# Designing a nanobody against a SAP domain-containing protein

How does a binder hold on to a surface where greasy isoleucines lie among asparagines, lysines and glutamates? Covering the nonpolar groups can pay, but any polar group covered along with them gives up its water and needs a new partner. That is the problem posed by this site on a SAP domain-containing protein from Flavobacteriaceae, where strands, loops and helical residues meet.

The target sequence is: MNKVYKYQTDFDQIKNICNCPQSEYFEYSEKESFRFVFSDNAHPNNFLPPAKINPKRFLSKSELERCEALGLSMYGKKSGAIDKFNDLIATFKNFKKVIGTHIAIGIIEKEDGHITDEDEITHFDMYEFKDIDLSKKFNIIEEL

The starting binder is a nanobody (VHH) of 112 residues: EVQLVESGGGLVQAGGSLRLSCVASGIDVSRGIRAWYRQPPGNERDWVATIVLKSTYYADSVKGRFTVSRDNAKNTLYLQMNSLEPEDTATYYCWDNANQIWGQGTLVTVSS

The predicted pose of the binder on its target:
Amino acid sequence: MNKVYKYQTDFDQIKNICNCPQSEYFEYSEKESFRFVFSDNAHPNNFLPPAKINPKRFLSKSELERCEALGLSMYGKKSGAIDKFNDLIATFKNFKKVIGTHIAIGIIEKEDGHITDEDEITHFDMYEFKDIDLSKKFNIIEEL
Amino acid sequence: EVQLVESGGGLVQAGGSLRLSCVASGIDVSRGIRAWYRQPPGNERDWVATIVLKSTYYADSVKGRFTVSRDNAKNTLYLQMNSLEPEDTATYYCWDNANQIWGQGTLVTVSS
Repeated sequence: MNKVYKYQTDFDQIKNICNCPQSEYFEYSEKESFRFVFSDNAHPNNFLPPAKINPKRFLSKSELERCEALGLSMYGKKSGAIDKFNDLIATFKNFKKVIGTHIAIGIIEKEDGHITDEDEITHFDMYEFKDIDLSKKFNIIEEL
Repeated sequence: EVQLVESGGGLVQAGGSLRLSCVASGIDVSRGIRAWYRQPPGNERDWVATIVLKSTYYADSVKGRFTVSRDNAKNTLYLQMNSLEPEDTATYYCWDNANQIWGQGTLVTVSS
């Protein structure tokens, strides 16, 4: 069966790379996942990828960058999210205003979407399938 | 149909303790992520505690004083509140994120 991504129309516009979103995905059944969120459950940015938050920012970027910006950034461990937060404070004056004020945990399932493999701080990207609402699967666990 | 019913609220003096219960129906409380929130009078709803499998997480304002737990046999989520302060006065809600549903709330009033 063909999988249909939530942002399939955006992916269809990325014509010159054969792996957008990643054609090789990391197999999982259930995965504990951590994401930066704002404390208001209805905050529009909590589960929007960067290319949907600010589409104009990515018009001049490479196709690979545009593809990656359609994914939701997540972490496999809370410690990885904290490490990234510390790096971001050092770099961005308004980090909390842009990315979030809290860390939330969710349990994502293989039916929710495809993911990339984790990097050294456990960062990975999540590409939601159509009709999935990840906001229903995440709860706050820490104030930043 | 998913329902969440909180109970155990009441009036308590500062330094006292209360145990809140949230009885769930239509969902299995042993699965997923469960959370407590509170809404102080005239204020927004604030996150209090979350339980995921065996792990528990707390807002800084309640850490060390509150304990979230669950009893799978009774399909019930608990919030044990110790060393209560007047600032803990709020309506307390349990929350099921998957179904986007709150309970009716239980009022806790902490007098000085």

Every structure and binding effect described here is computed, and none has been measured. Residues are numbered sequentially along each chain, with no antibody numbering scheme. All mutations are in the binder, and each variant is built on the best design so far and compared with it.

## L53R

What happens when L53 in CDR2 becomes arginine? L53R is predicted to stabilize the complex greatly. The starting design has no reliable placement on the target, whereas the variant settles into a pose where R53 forms a salt bridge with the target's E30. A long, positive side chain can pair with a carboxylate as leucine cannot, which may help to fix the binder's orientation. R53 is carried forward.

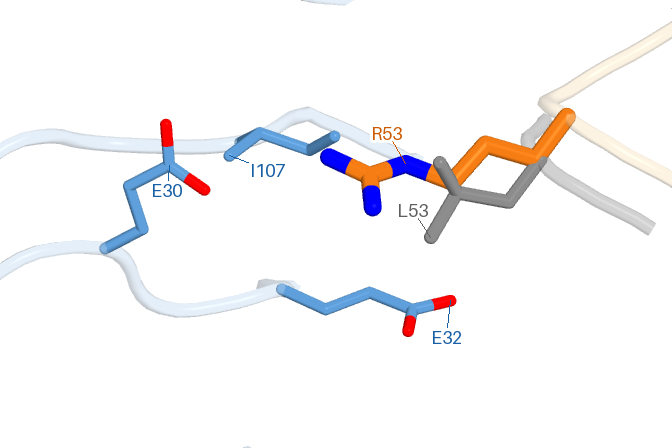
L53R is shown with target residues E30, E32 and I107, with the old side chain in gray, the new one in orange and the target's residues in blue. Only one of the repeated predictions is pictured each time, with dashes for its possible hydrogen bonds; the description keeps to bonds found in a majority of the models.

## N97Q

How does one extra methylene at N97 in CDR3 affect the interface? With N97Q, predicted binding is much weaker. N97 hydrogen bonds to the target's N139 and to the backbone of K136 and F138. Q97 keeps the F138 bond and still lies against N139, but it trades the K136 backbone for that of S135 and loses the bond to N139. Both side chains end in an amide, so reach is the likely difference. N97 stays.

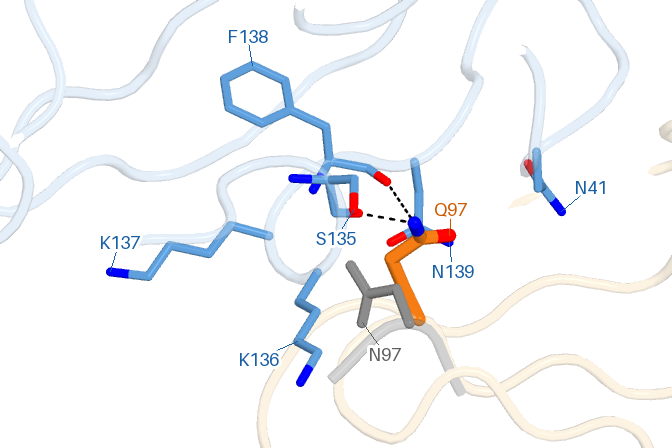
N97Q is shown with target residues N41, S135, K136, K137, F138 and N139.

## R53S and N97R

What follows from serine at position 53 together with arginine at 97? R53S with N97R brings a large predicted loss. The variant has no dependable pose, so its contacts cannot be read. Serine cannot form the salt bridge to the target's E30, and arginine replaces the compact amide that bonds to the target's backbone. Either change could be responsible, and neither is kept.

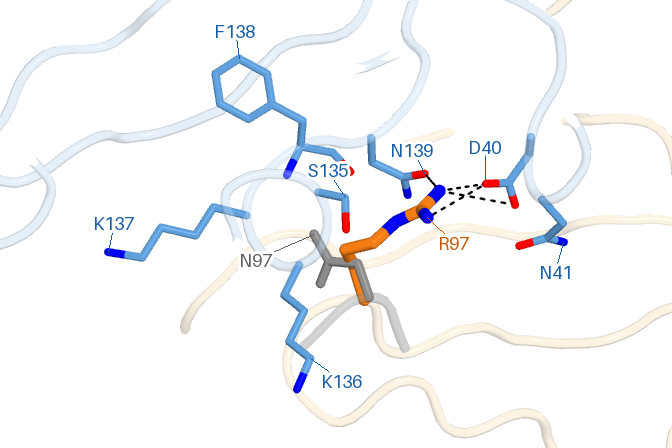
N97R is shown with target residues D40, N41, S135, K136, K137, F138 and N139.

## Y57I

How does isoleucine compare with Y57 in CDR2? Y57I is predicted to be strongly deleterious. Y57 rests against the target's I141, and with I57 the binder can no longer be placed with confidence. Pairing two isoleucines sounds reasonable, but a short, branched side chain may lack the reach and broad face of a ring. Y57 is retained.

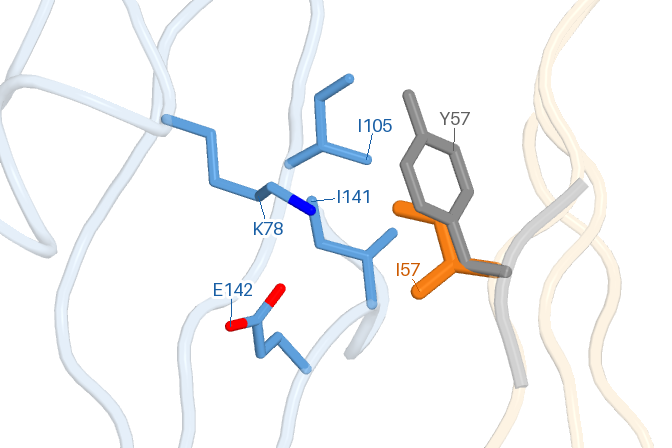
Y57I, laid onto the earlier design's pose, is shown with target residues K78, I105, I141 and E142.

## Y57H and Y58F

What about histidine at 57 and phenylalanine at its CDR2 neighbor, 58? The Y57H and Y58F variant is expected to be a weaker binder. H57 still leans on the target's I141, while neither Y58 nor F58 makes lasting contact with the target. The binder's N97 adds a hydrogen bond to the backbone of the target's S135. A smaller, more polar ring may cover I141 less well, although Y58F could also matter through the binder's own structure. Both tyrosines stay.

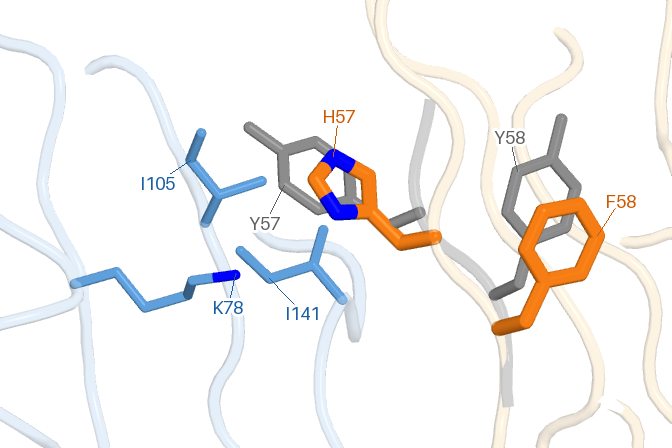
Y57H and Y58F are shown with target residues K78, I105 and I141.

## A98E

What does a negative charge do at A98 in CDR3? A98E is predicted to be beneficial. A98 makes a backbone-to-backbone hydrogen bond with the target's K136, whereas E98 only grazes that lysine and shows no salt bridge. Elsewhere, the binder's W95 and the backbone of its I33 gain hydrogen bonds to the target's N139. The benefit may therefore come from a small shift that seats the binder better around N139. E98 joins R53 in the best design so far.

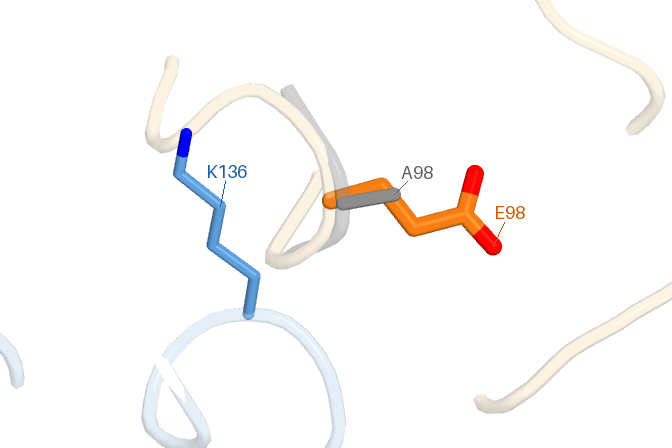
A98E is shown with target residue K136.

## A35Y

What is the effect of tyrosine in place of A35 in CDR1? A35Y is predicted to destabilize the complex severely. A35 makes only glancing contact with the target's N139, and the Y35 variant yields no trustworthy pose. A light contact need not mean spare room, and the ring probably demands more space than this position offers. The alanine is kept.

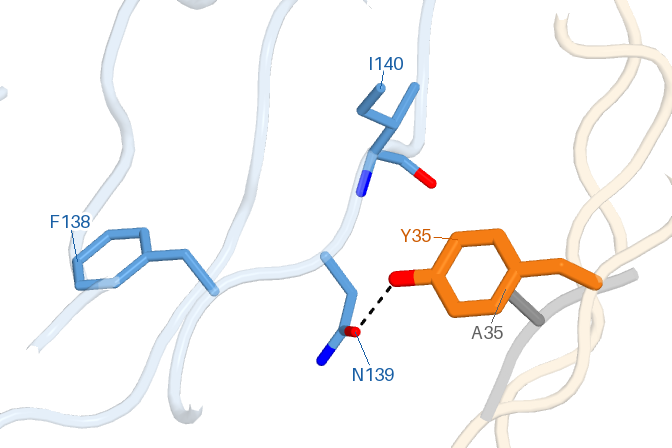
A35Y is shown with target residues F138, N139 and I140.

## A35L

How does leucine fare at the same position? Predicted binding is far weaker with A35L. L35 presses against the target's N139 more fully than alanine does, and the binder's N97 picks up a bond to the target's S135 backbone. However, the binder's I33 loses its backbone hydrogen bond to N139. The target's N41 also loses both its hydrogen bond from the binder's Y37 and its packing with W95. The added bulk seems to wedge neighboring contacts apart, so A35 remains.

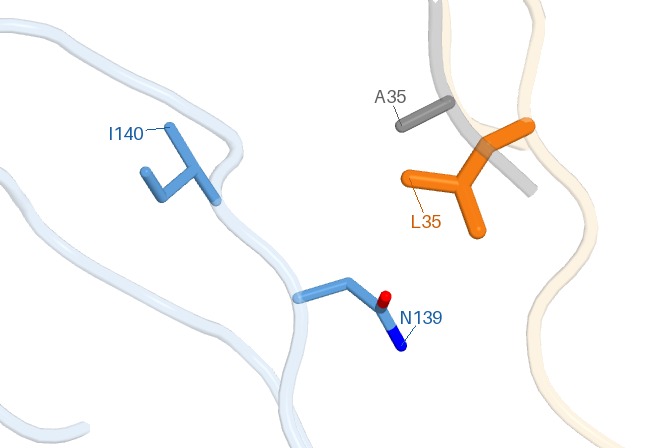
A35L is shown with target residues N139 and I140.

## I33S and Q100T

What comes of shortening both I33 in CDR1 and Q100 in CDR3? I33S with Q100T gives a predicted gain. I33 lies against the target's I105 and N139 and bonds to N139 through its backbone. S33 gives up I105, keeps the contacts with N139 and adds a side-chain hydrogen bond to it. Q100 bonds to the target's S135 backbone and rests on K136, while T100 merely brushes K136.

The serine hydroxyl is a plausible source of the gain, but this variant alone cannot separate the mutations. Both are carried forward.

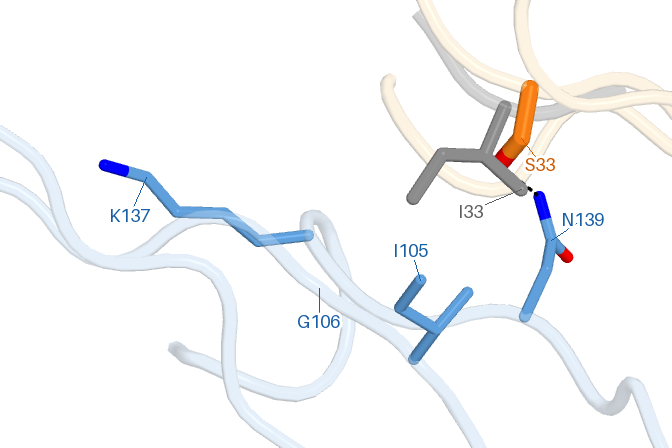
I33S is shown with target residues I105, G106, K137 and N139.

## T100W

How does the interface respond to a large ring at position 100? T100W is predicted to be neutral. Where threonine hardly reaches the target's K136, tryptophan spreads across N41, S135 and K136. Meanwhile the binder's N97 loses its hydrogen bond to the target's F138 backbone. The added packing and the lost bond may roughly cancel. T100 stays.

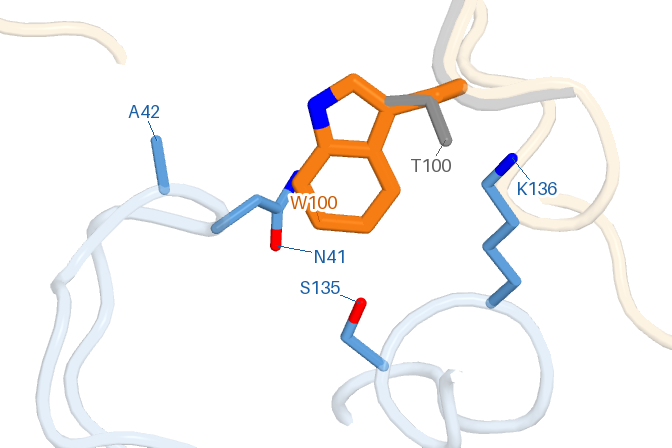
T100W is shown with target residues N41, A42, S135 and K136.

## S33L

What happens when leucine replaces S33? The S33L variant is expected to be a much weaker binder. L33 still touches the target's N139, but the backbone and side-chain hydrogen bonds made by serine are gone. The binder's Y37 also stops packing against the target's N41, though T100 moves closer to K136. Covering an amide without bonding to it is a likely cost. S33 is retained.

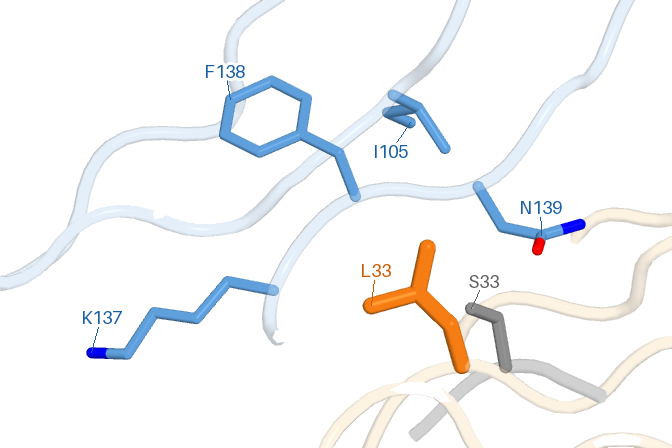
S33L is shown with target residues I105, K137, F138 and N139.

## Y57E and E98N

What if position 57 gains an acid while position 98 loses one? Together, Y57E and E98N are predicted to be highly deleterious. Beforehand, Y57 covers the target's I141 and E98 skims K136, but the variant has no convincing pose. A carboxylate is a poor partner for isoleucine, which would fit the other losses seen on replacing Y57. The share due to E98N is unknown, and neither mutation is adopted.

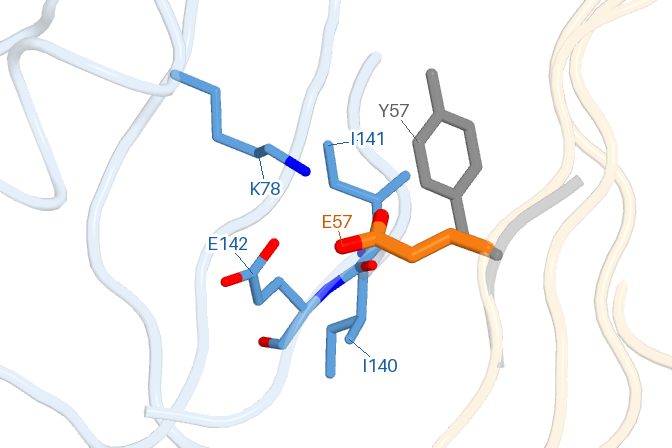
Y57E, laid onto the earlier design's pose, is shown with target residues K78, I140, I141 and E142.

## N97R

What does arginine at 97 do with R53 left in place? N97R alone produces a large predicted loss. R97 reaches widely, hydrogen bonding to the target's N41 and to the backbone of S135 and F138. Like glutamine, though, it gives up asparagine's bonds to N139 and the K136 backbone. This shared pattern suggests that those particular bonds matter more than the breadth of contact. N97 stays.

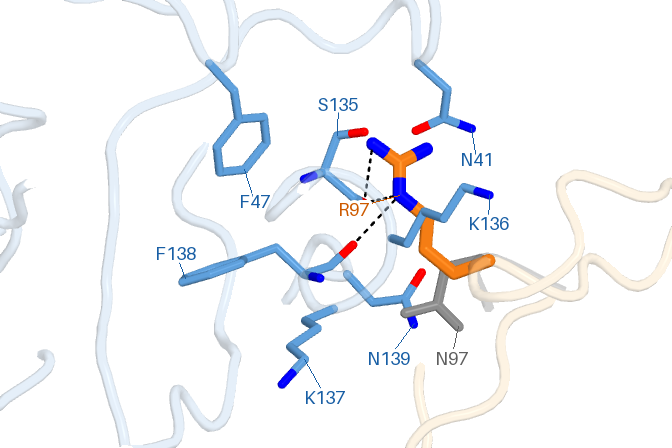
N97R is shown with target residues N41, F47, S135, K136, K137, F138 and N139.

## S33I

What results from restoring isoleucine at 33 while keeping T100? S33I is predicted to destabilize the complex markedly. I33 packs against the target's I105, G106 and N139 and retains the backbone bond to N139, but it has no hydroxyl to bond with. This reversal isolates position 33 and supports crediting serine for the earlier paired gain. Leucine and isoleucine both lack its side-chain bond and both fare poorly, so a small polar residue seems to suit this spot. S33 remains.

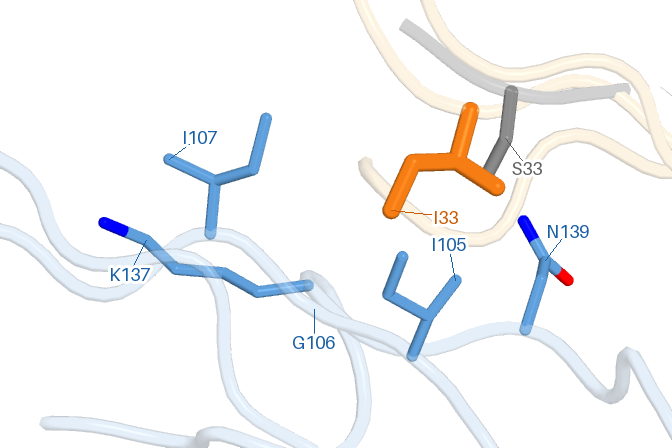
S33I is shown with target residues I105, G106, I107, K137 and N139.

## A59G

What does removing the methyl group of A59 in CDR2 do? A59G leaves predicted binding essentially unchanged. Alanine and glycine alike make only faint contact with the target's E143. The binder's D60 gains packing against E143, but bringing two acids together may offer little. A59 is kept.

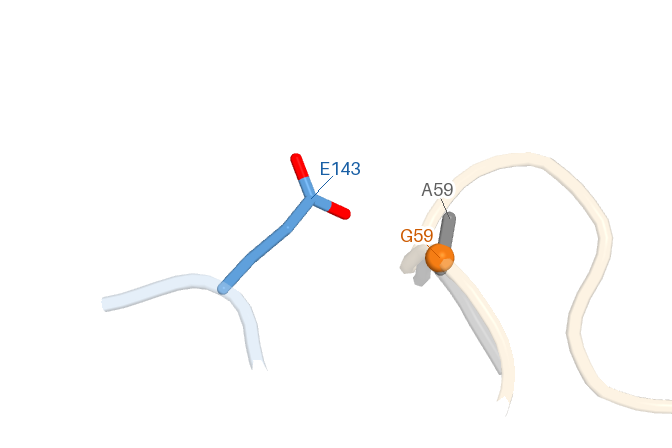
A59G is shown with target residue E143.

## The resulting design

The best design overall carries I33S, L53R, A98E and Q100T. It has a confidently modelled interface and is expected to be a far stronger binder than the starting nanobody.

Its sequence is: EVQLVESGGGLVQAGGSLRLSCVASGIDVSRGSRAWYRQPPGNERDWVATIVRKSTYYADSVKGRFTVSRDNAKNTLYLQMNSLEPEDTATYYCWDNENTIWGQGTLVTVSS

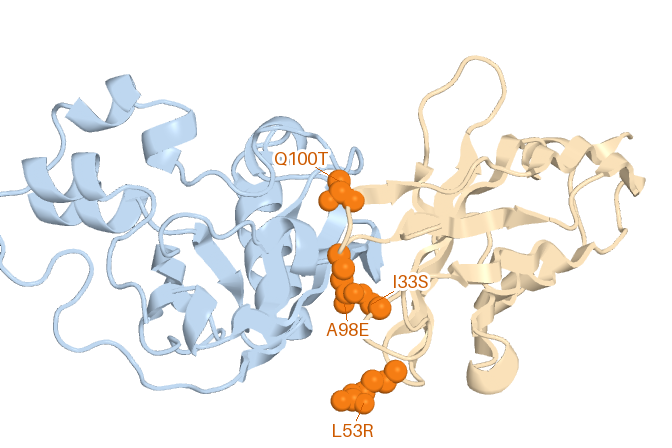
The whole final complex is shown with the target in pale blue, the binder in pale orange and the side chains that differ from the start as orange spheres.

## What this target wants from a binder

The predictions favor closely fitted polar partners around the target's N139, which hydrogen bonds to the binder's S33, W95 and N97. Position 33 does best with serine's small hydroxyl side chain. Position 97 does best with asparagine, whose short amide also bonds to the target's K136 and F138 backbone. Position 35 appears to need to stay small.

Farther along the target's strand, the predictions favor a broad aromatic ring, the binder's Y57, against I141. The binder's W47 and T50 also pack there and bond to the target's I140 backbone, while Y37 and W95 hold the target's N41. These four residues are never mutated, so their importance is inferred from contacts alone. The same goes for the binder's D60, whose backbone bonds to the target's E143 while their like charges lie close.

Arginine at binder position 53 and glutamate at 98 are also favored, for less certain reasons. The salt bridge from R53 to the target's E30 is not among the final modelled contacts, and E98 hardly meets the target. Positions 59 and 100 tolerate A59G and T100W.

The predictions argue against bulk at 35, branched nonpolar side chains at 33, longer side chains at 97 and giving up the tyrosine at 57. On this surface, they favor keeping well-placed hydrogen bonds over adding contact that displaces them.